A minibinder for an intein N-terminal splicing region from Salegentibacter

The site on this Salegentibacter protein posed a problem of mixed chemistry. A helix, a loop and a strand presented nonpolar side chains among serines, carboxylates and exposed backbone groups. A partner had to cover the nonpolar patches while repaying each polar group for the water it displaced.

The target sequence was: MMKKLILTGLLSIFAMNIGLAQTEEQVSAEISVWLSEHFSNESIMDMHVDLDDQEDAYEVKMSDGSEIEFDVEGHPTSIKSKKGFWPEALPENIANYLNTNHKDVKVLKYKKEEDGYEVKLANGTELEFDSNGQVHEEDD

The starting binder, 88 residues long, was: MGFKAKEAPEMLVRTFSEEELEKLFEKLKSFGFPKPEPSEPGLLYIFNGENPKENGVKKAMVFAYKKGDSYRVTILVPTKEDLELLLQ

The predicted pose of the binder on its target:
Amino acid sequence: MMKKLILTGLLSIFAMNIGLAQTEEQVSAEISVWLSEHFSNESIMDMHVDLDDQEDAYEVKMSDGSEIEFDVEGHPTSIKSKKGFWPEALPENIANYLNTNHKDVKVLKYKKEEDGYEVKLANGTELEFDSNGQVHEEDD
Amino acid sequence: MGFKAKEAPEMLVRTFSEEELEKLFEKLKSFGFPKPEPSEPGLLYIFNGENPKENGVKKAMVFAYKKGDSYRVTILVPTKEDLELLLQ
């Protein structure tokens, strides 16, 4: 059953787009919601889009200088925040590790890499996680 | 000024031709918004304002980055109905 039939502005070509799982409109709406959950008190200052860059298709700049990049599906791939953000913005396994082993510590930087994740905490700790979200290096 | 993320504005990303972008700016002007000012680099247009003077769209933000012969345009407005008004 097709659940994502988009007719606004696409009515003339709706048959060609029936197979799509997401549209740019659906992804951008999800980004707005994500920002409202994790950067609620900051203003959206800029948004640059390059859909040819599948890992960094959306780049958002916030009023505090924070920069967030999202892939073509709207998932965060890079977060830089001088004030720090809470681990709940990160993949669940990473967030669980940080909340267990670094309770009440904000994150300054998150970067998804080809074979893992890099995290920098406000207390100066730097961590590397493997692609399964398990920590394999921790430097303070 | 602008949209705080907690307002959860409607955000539309779409590729516009130069003609379509000009039509968008004329529509905004018809609601009483000021003339958009280009910025740098890549011919960014930032339109950020509230318009108490007219019916229709009262607040909008538009980013436009040139890509080849077209523009990647992001529109932020309070509601989906505002998007419909801007794009008709």

All structures here were modeled, and every effect on binding should be read as a prediction drawn from them, not as a measurement.

At the outset, the binder's N-terminal loop ran along target residues 40–44, its first strand faced the helix bearing Ser28, and its third and fourth strands covered target residues 44–52. In each round, a script made two substitutions in the current lead, initially the starting binder, and the variant was compared with that lead.

Round 1. Ala5→Leu with Arg72→Trp was computed to be strongly unfavorable. Loop residue Ala5 had rested on the target's Leu35 and Ser40, and leucine also reached Ser36 and Ile44. On the fourth strand, Arg72 had only grazed the target, whereas tryptophan lay against its Ala21, Glu24 and Glu25. The binder now sat differently, suggesting that the added bulk did not fit the original arrangement.

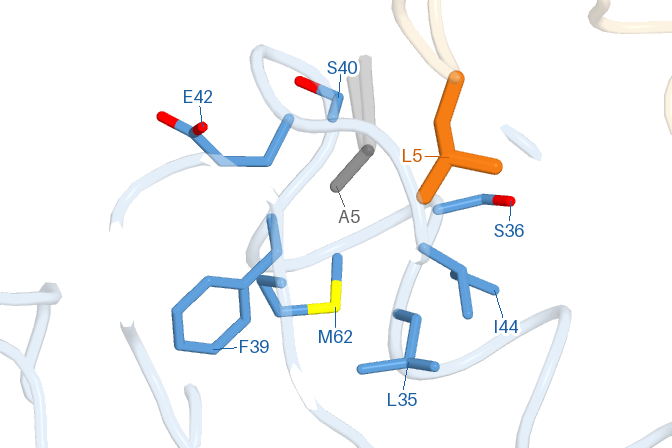
Ala5→Leu near target Leu35, Ser36, Ser40 and Ile44, with the old side chain gray, the new one orange and target residues blue. These views use one predicted model apiece and draw its polar contacts as dashes; some don't hold up in repeat predictions, and the text doesn't count them.

Round 2. Lys6→Arg and Leu76→Gln made the binder much less likely to bind, by the model. Lys6 had formed a backbone hydrogen bond with target Ser40, and Leu76, on the fourth strand, had touched target Ile44. The variant could not be placed reliably. Arginine kept the charge, but a polar amide was plausibly a poor neighbor for isoleucine.

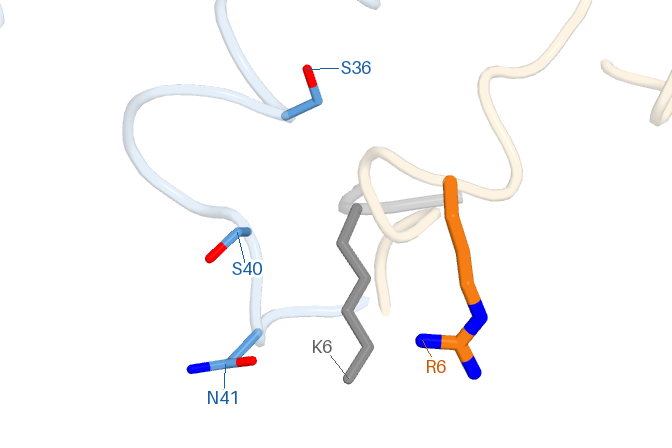
Lys6→Arg near target Ser36, Ser40 and Asn41, with the variant overlaid on the earlier pose.

Round 3. Although chemically conservative, Arg14→Lys with Tyr65→Phe was computed to be highly unfavorable. First-strand Arg14 had formed a salt bridge with target Glu25, while third-strand Tyr65 had hydrogen-bonded to Asp46 and lain against His48. No dependable complex emerged. Phenylalanine lacks the hydroxyl and lysine offers fewer hydrogen-bond donors, so either change may have weakened the pairing with a carboxylate.

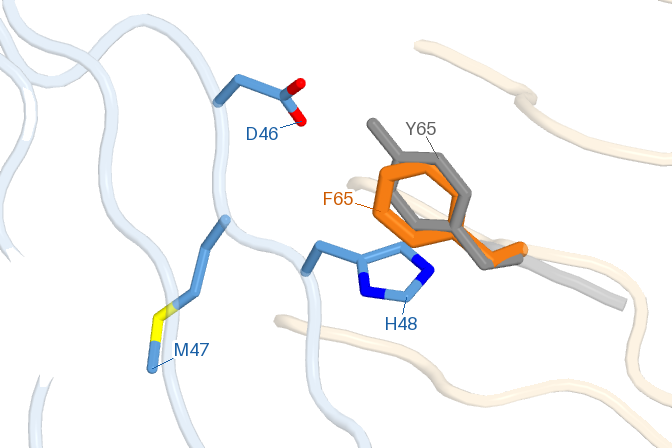
Tyr65→Phe beside target Asp46, Met47 and His48, superimposed on the earlier pose.

Round 4. With Phe63→Trp and Arg72→Gln, the binder was more likely to bind, by the model, and this variant became the current lead. Third-strand Phe63 had covered target Met45, Asp46 and Met47. Tryptophan stayed against the last two and hydrogen-bonded to Asp46, as its indole NH allows. Gln72 met target Leu51 and bonded to its backbone. These gains apparently outweighed the loss of Tyr65's bond to Asp46 and of the loop's contacts with Ser40, though neither substitution could be credited alone.

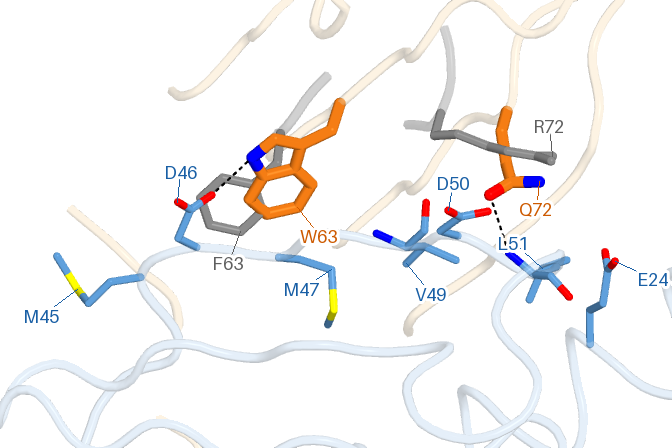
Phe63→Trp and Arg72→Gln along target Met45, Asp46, Met47, Val49 and Leu51.

Round 5. The pair Ala5→Tyr and Val13→Leu was computed to be markedly unfavorable. Tyrosine spread from target Leu35 to Ser36, Ser40 and Ile44 and hydrogen-bonded to Ser32. On the first strand, leucine exchanged valine's contact with target Val49 for Ser28, Met47 and Tyr58. Meanwhile binder Phe3 lost its backbone bond to Ile44, and Gln72 left Leu51. The larger side chains seemed to win local contacts at the expense of both ends of the interface.

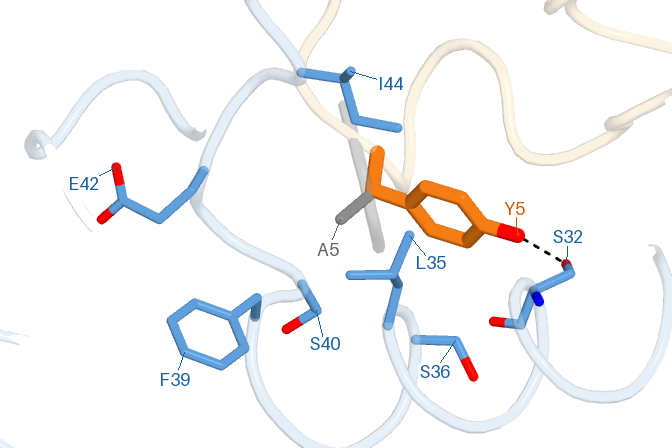
Ala5→Tyr among target Ser32, Leu35, Ser36, Ser40 and Ile44.

Round 6. Binding was far less likely, by the model, after Lys67→Glu and Leu76→Val. Third-strand Lys67 had formed salt bridges with the target's Asp50 and Asp52, which would be expected to repel glutamate. Valine was apparently too short to replace leucine against Ile44. Neither new residue kept a lasting contact, and binder Gln72 again lost Leu51.

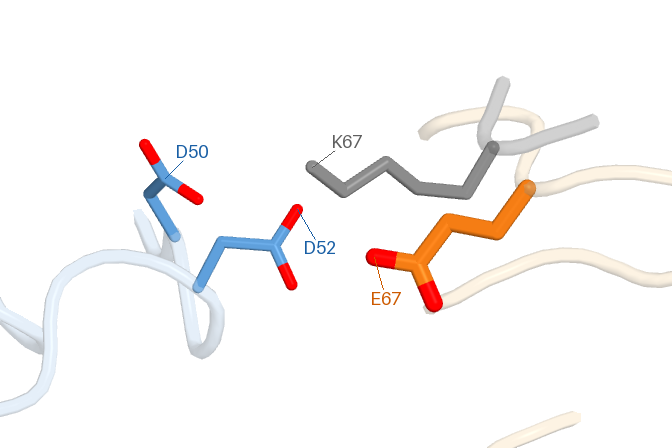
Lys67→Glu opposite target Asp50 and Asp52.

Round 7. Lys4→Leu together with Leu12→Ile was computed to be very unfavorable. Loop residue Lys4 had only brushed target Glu42 and Ser43, and first-strand Leu12 had leaned on Glu25. Neither replacement engaged the target consistently, and the binder shifted. Losing a positive charge near an acidic surface may have mattered, but such modest contacts did not explain so large an effect.

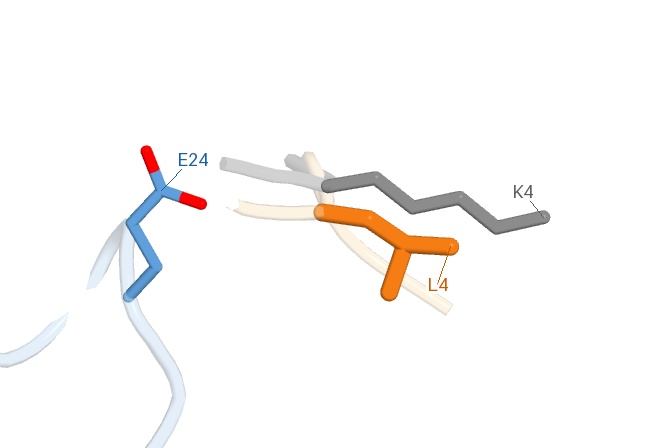
Lys4→Leu with target Glu24, the old binder being laid onto the new pose.

Round 8. Phe3→Met and Thr74→Leu left the binder much less likely to bind, by the model, with no trustworthy placement. Phe3 had bonded to target Ile44 through its backbone, which methionine could also offer. Fourth-strand Thr74 had lain just at the edge of target Met47 and Val49. Leucine might have crowded that spot, although the contacts gave no clear cause.

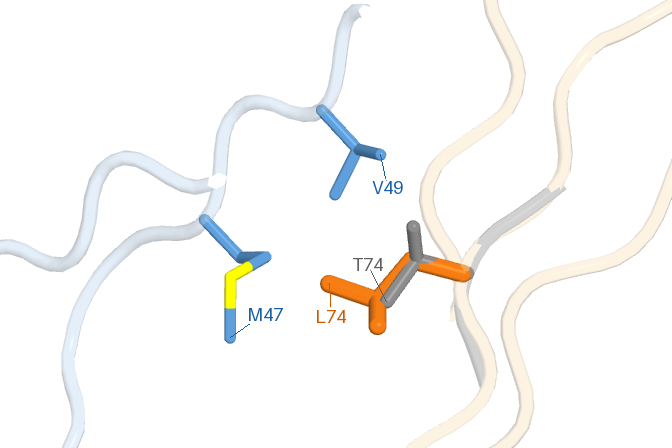
Thr74→Leu near target Met47 and Val49, overlaid on the earlier pose.

Round 9. Combining Phe3→His with Val13→Leu was computed to be strongly unfavorable. Phe3's backbone bond to target Ile44 and Val13's contact with Val49 gave way to an unresolved interface. Leucine at position 13 had now accompanied two setbacks, hinting at limited room, though histidine could have contributed.

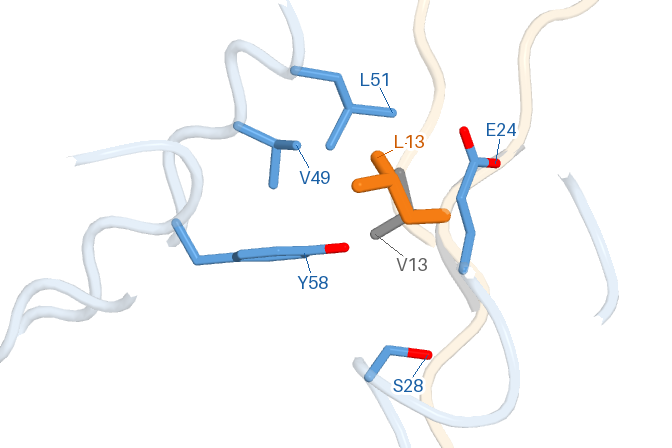
Val13→Leu near target Glu24, Ser28, Val49 and Tyr58, superimposed on the earlier pose.

Round 10. The binder carrying Phe3→Arg and Lys4→Arg was far less likely to bind, by the model. Cationic side chains might seem suited to the nearby target Glu42, yet no reliable complex formed. Because the original residues had offered chiefly a backbone bond to Ile44, the phenyl ring may have served indirectly, by shaping the binder's loop.

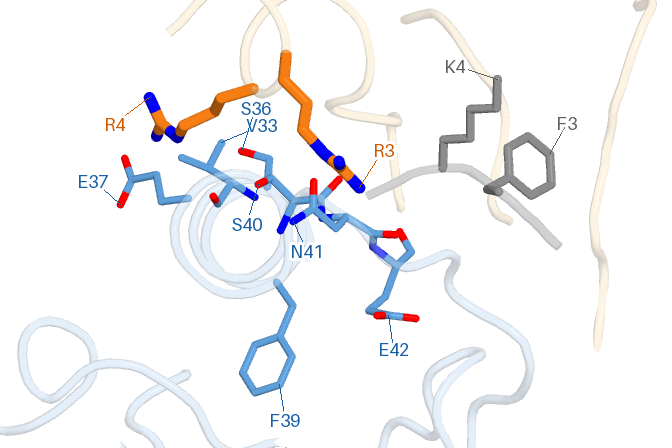
Phe3→Arg and Lys4→Arg near target Glu37, Ser40, Asn41 and Glu42, overlaid on the earlier pose.

Round 11. Phe3→Ser with Ala5→Glu was computed to be heavily unfavorable, and the binder's position became uncertain. The original residues had bonded to the backbone of target Ile44 and Glu42, with the alanine methyl against Leu35. Glutamate brought both bulk and charge to that nonpolar spot. As with leucine and tyrosine, size offered a possible explanation.

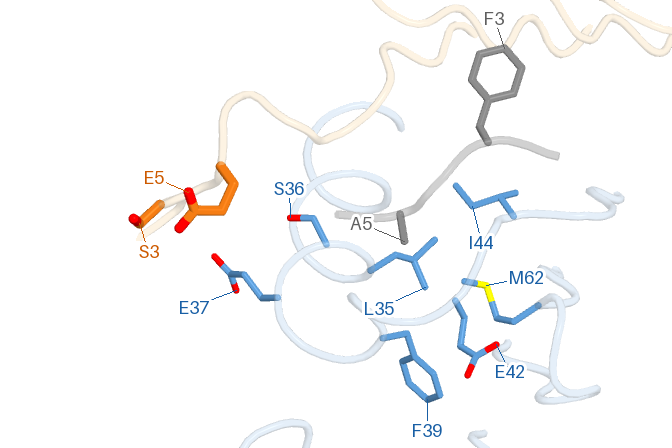
Ala5→Glu and Phe3→Ser near target Leu35, Glu42 and Ile44, placed on the earlier pose.

Round 12. After Val13→Leu and Gln72→Ile, the binder was much less likely to bind, by the model. Val13 had touched target Val49, and Gln72 had hydrogen-bonded to the backbone of Leu51, which an isoleucine side chain cannot do. No credible arrangement was found. More hydrocarbon seemed ill suited to this partly polar corner.

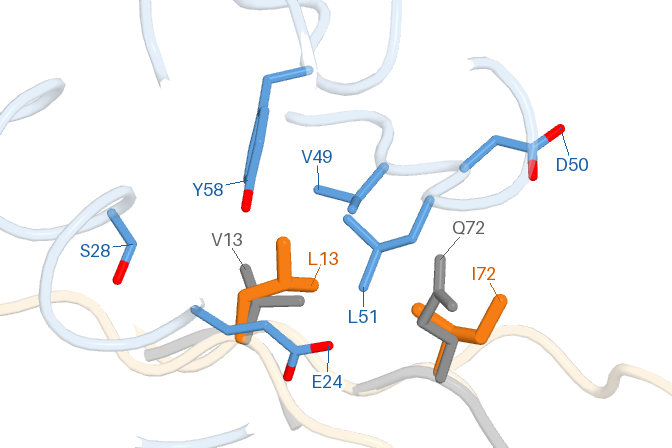
Val13→Leu and Gln72→Ile around target Glu24, Ser28, Val49 and Leu51, overlaid on the earlier pose.

Round 13. Tyr65→Met paired with Leu76→Arg was computed to be sharply unfavorable and gave no well-defined complex. Methionine removed the flat ring that had lain against target His48, and arginine put a charge where leucine had met Ile44. Either mismatch could have been responsible.

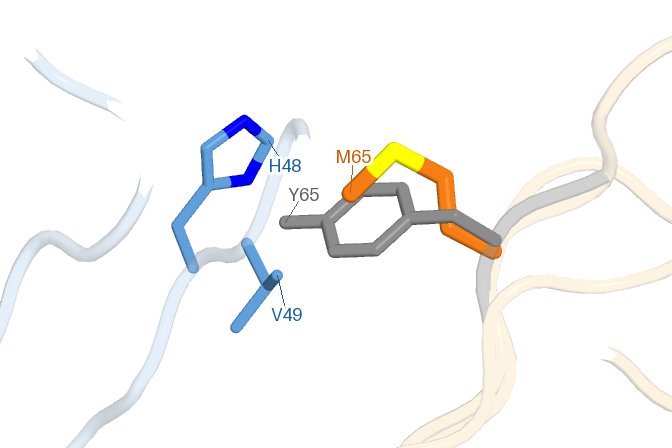
Tyr65→Met beside target His48 and Val49, superimposed on the earlier pose.

Round 14. Ala8→Gly and Leu76→Ser made binding far less likely, by the model, and left the pose in doubt. Ala8 had scarcely touched target Ser32 and Ser36, but glycine may have loosened the binder's loop. Serine, like glutamine, valine and arginine before it, probably could not match leucine's nonpolar reach toward target Ile44.

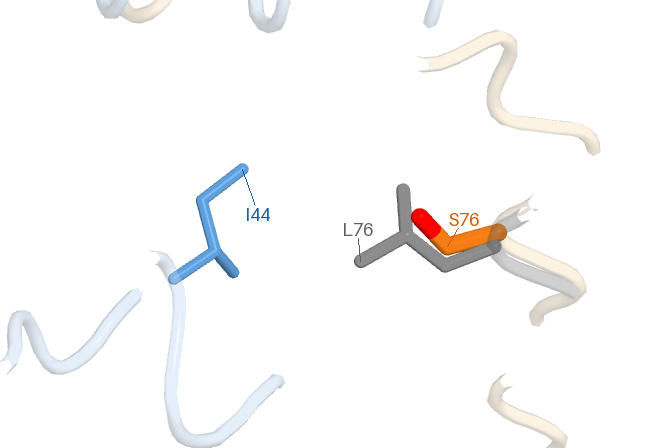
Leu76→Ser opposite target Ile44, overlaid on the earlier pose.

Round 15. Val13→Asn with Gln72→Arg was computed to be favorable, and the variant became the current lead. Asparagine kept valine's contact with target Val49, added one with Glu24 and hydrogen-bonded to Ser28, suggesting that a compact amide suited this boundary better than leucine had. The restored Arg72 gave up glutamine's hold on Leu51 but lay on Val49 and formed a salt bridge with Glu24, a pairing absent from the starting complex. The binder's loop regained Ser40 and Tyr65 recovered its bond to Asp46, while Met11 lost its bond to Ser28 and Leu12 left Glu25.

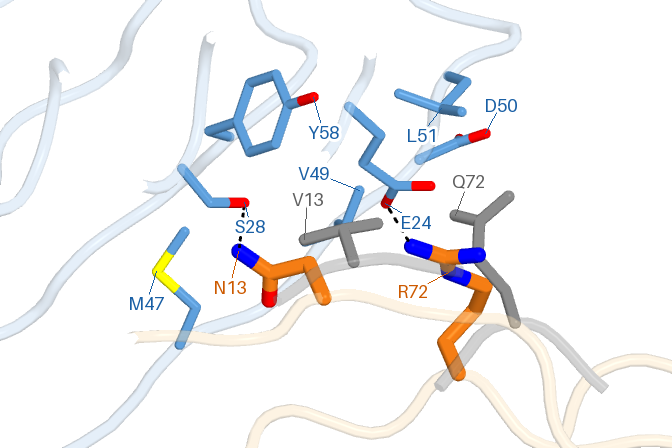
Val13→Asn and Gln72→Arg among target Glu24, Ser28, Val49 and Leu51.

Round 16. Met61→Ile with Trp63→Met rendered the binder much less likely to bind, by the model, and no convincing pose remained. Third-strand Met61 had been marginal to target Ile44 and Met45. Trp63, however, had covered Met45, Asp46 and Met47 and hydrogen-bonded to Asp46 and the Met45 backbone. Losing its broad ring and donor group was the likelier cause.

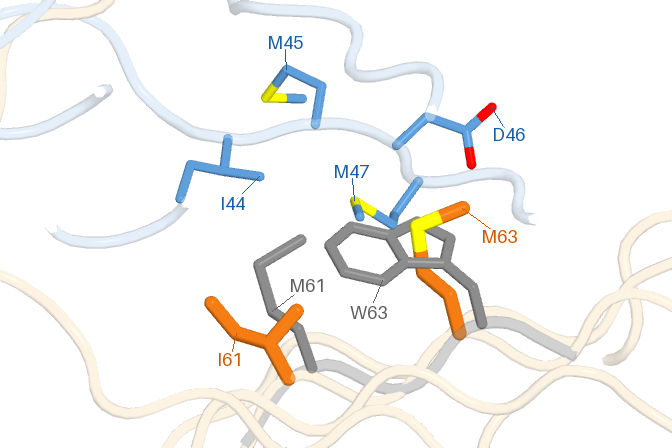
Trp63→Met and Met61→Ile along target Ile44, Met45, Asp46 and Met47, overlaid on the earlier pose.

The best design overall came from round 15. It differed from the start only by Val13→Asn and Phe63→Trp, had a confidently modeled interface and was predicted to be the better binder.

Its sequence was: MGFKAKEAPEMLNRTFSEEELEKLFEKLKSFGFPKPEPSEPGLLYIFNGENPKENGVKKAMVWAYKKGDSYRVTILVPTKEDLELLLQ

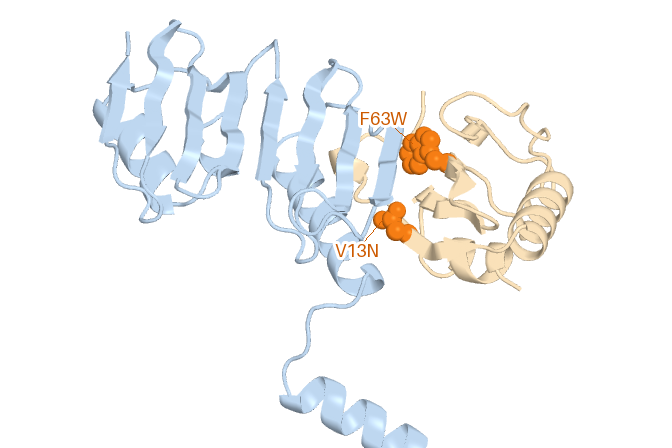
The final complex, with the target pale blue, the binder pale orange and the side chains that differ from the start as orange spheres.

Because substitutions came in pairs, the preferences at single positions remained inferences. Along the target's strand, the predictions favored aromatic side chains able to donate hydrogen bonds, with binder Trp63 and Tyr65 meeting Asp46 while covering Met47 and His48. They favored positive charges toward the flanking carboxylates, with Lys67 facing Asp52 and Arg72 facing Glu24, and a compact polar residue, Asn13, between target Ser28 and Val49. Nonpolar contact came from binder Met11 against Ile31 and Met47, Thr74 against Met47, and Leu76 against Ile44. The binder's loop held target Ser40, Glu42 and Ile44 through backbone bonds and fared best with Phe3 and the small Ala5 retained. The predictions argued against bulk at binder position 5, leucine at 13, hydrophobic replacements at 72, negative charge at 67, loss of the ring at 63 or of tyrosine at 65, and shorter or polar side chains at 76.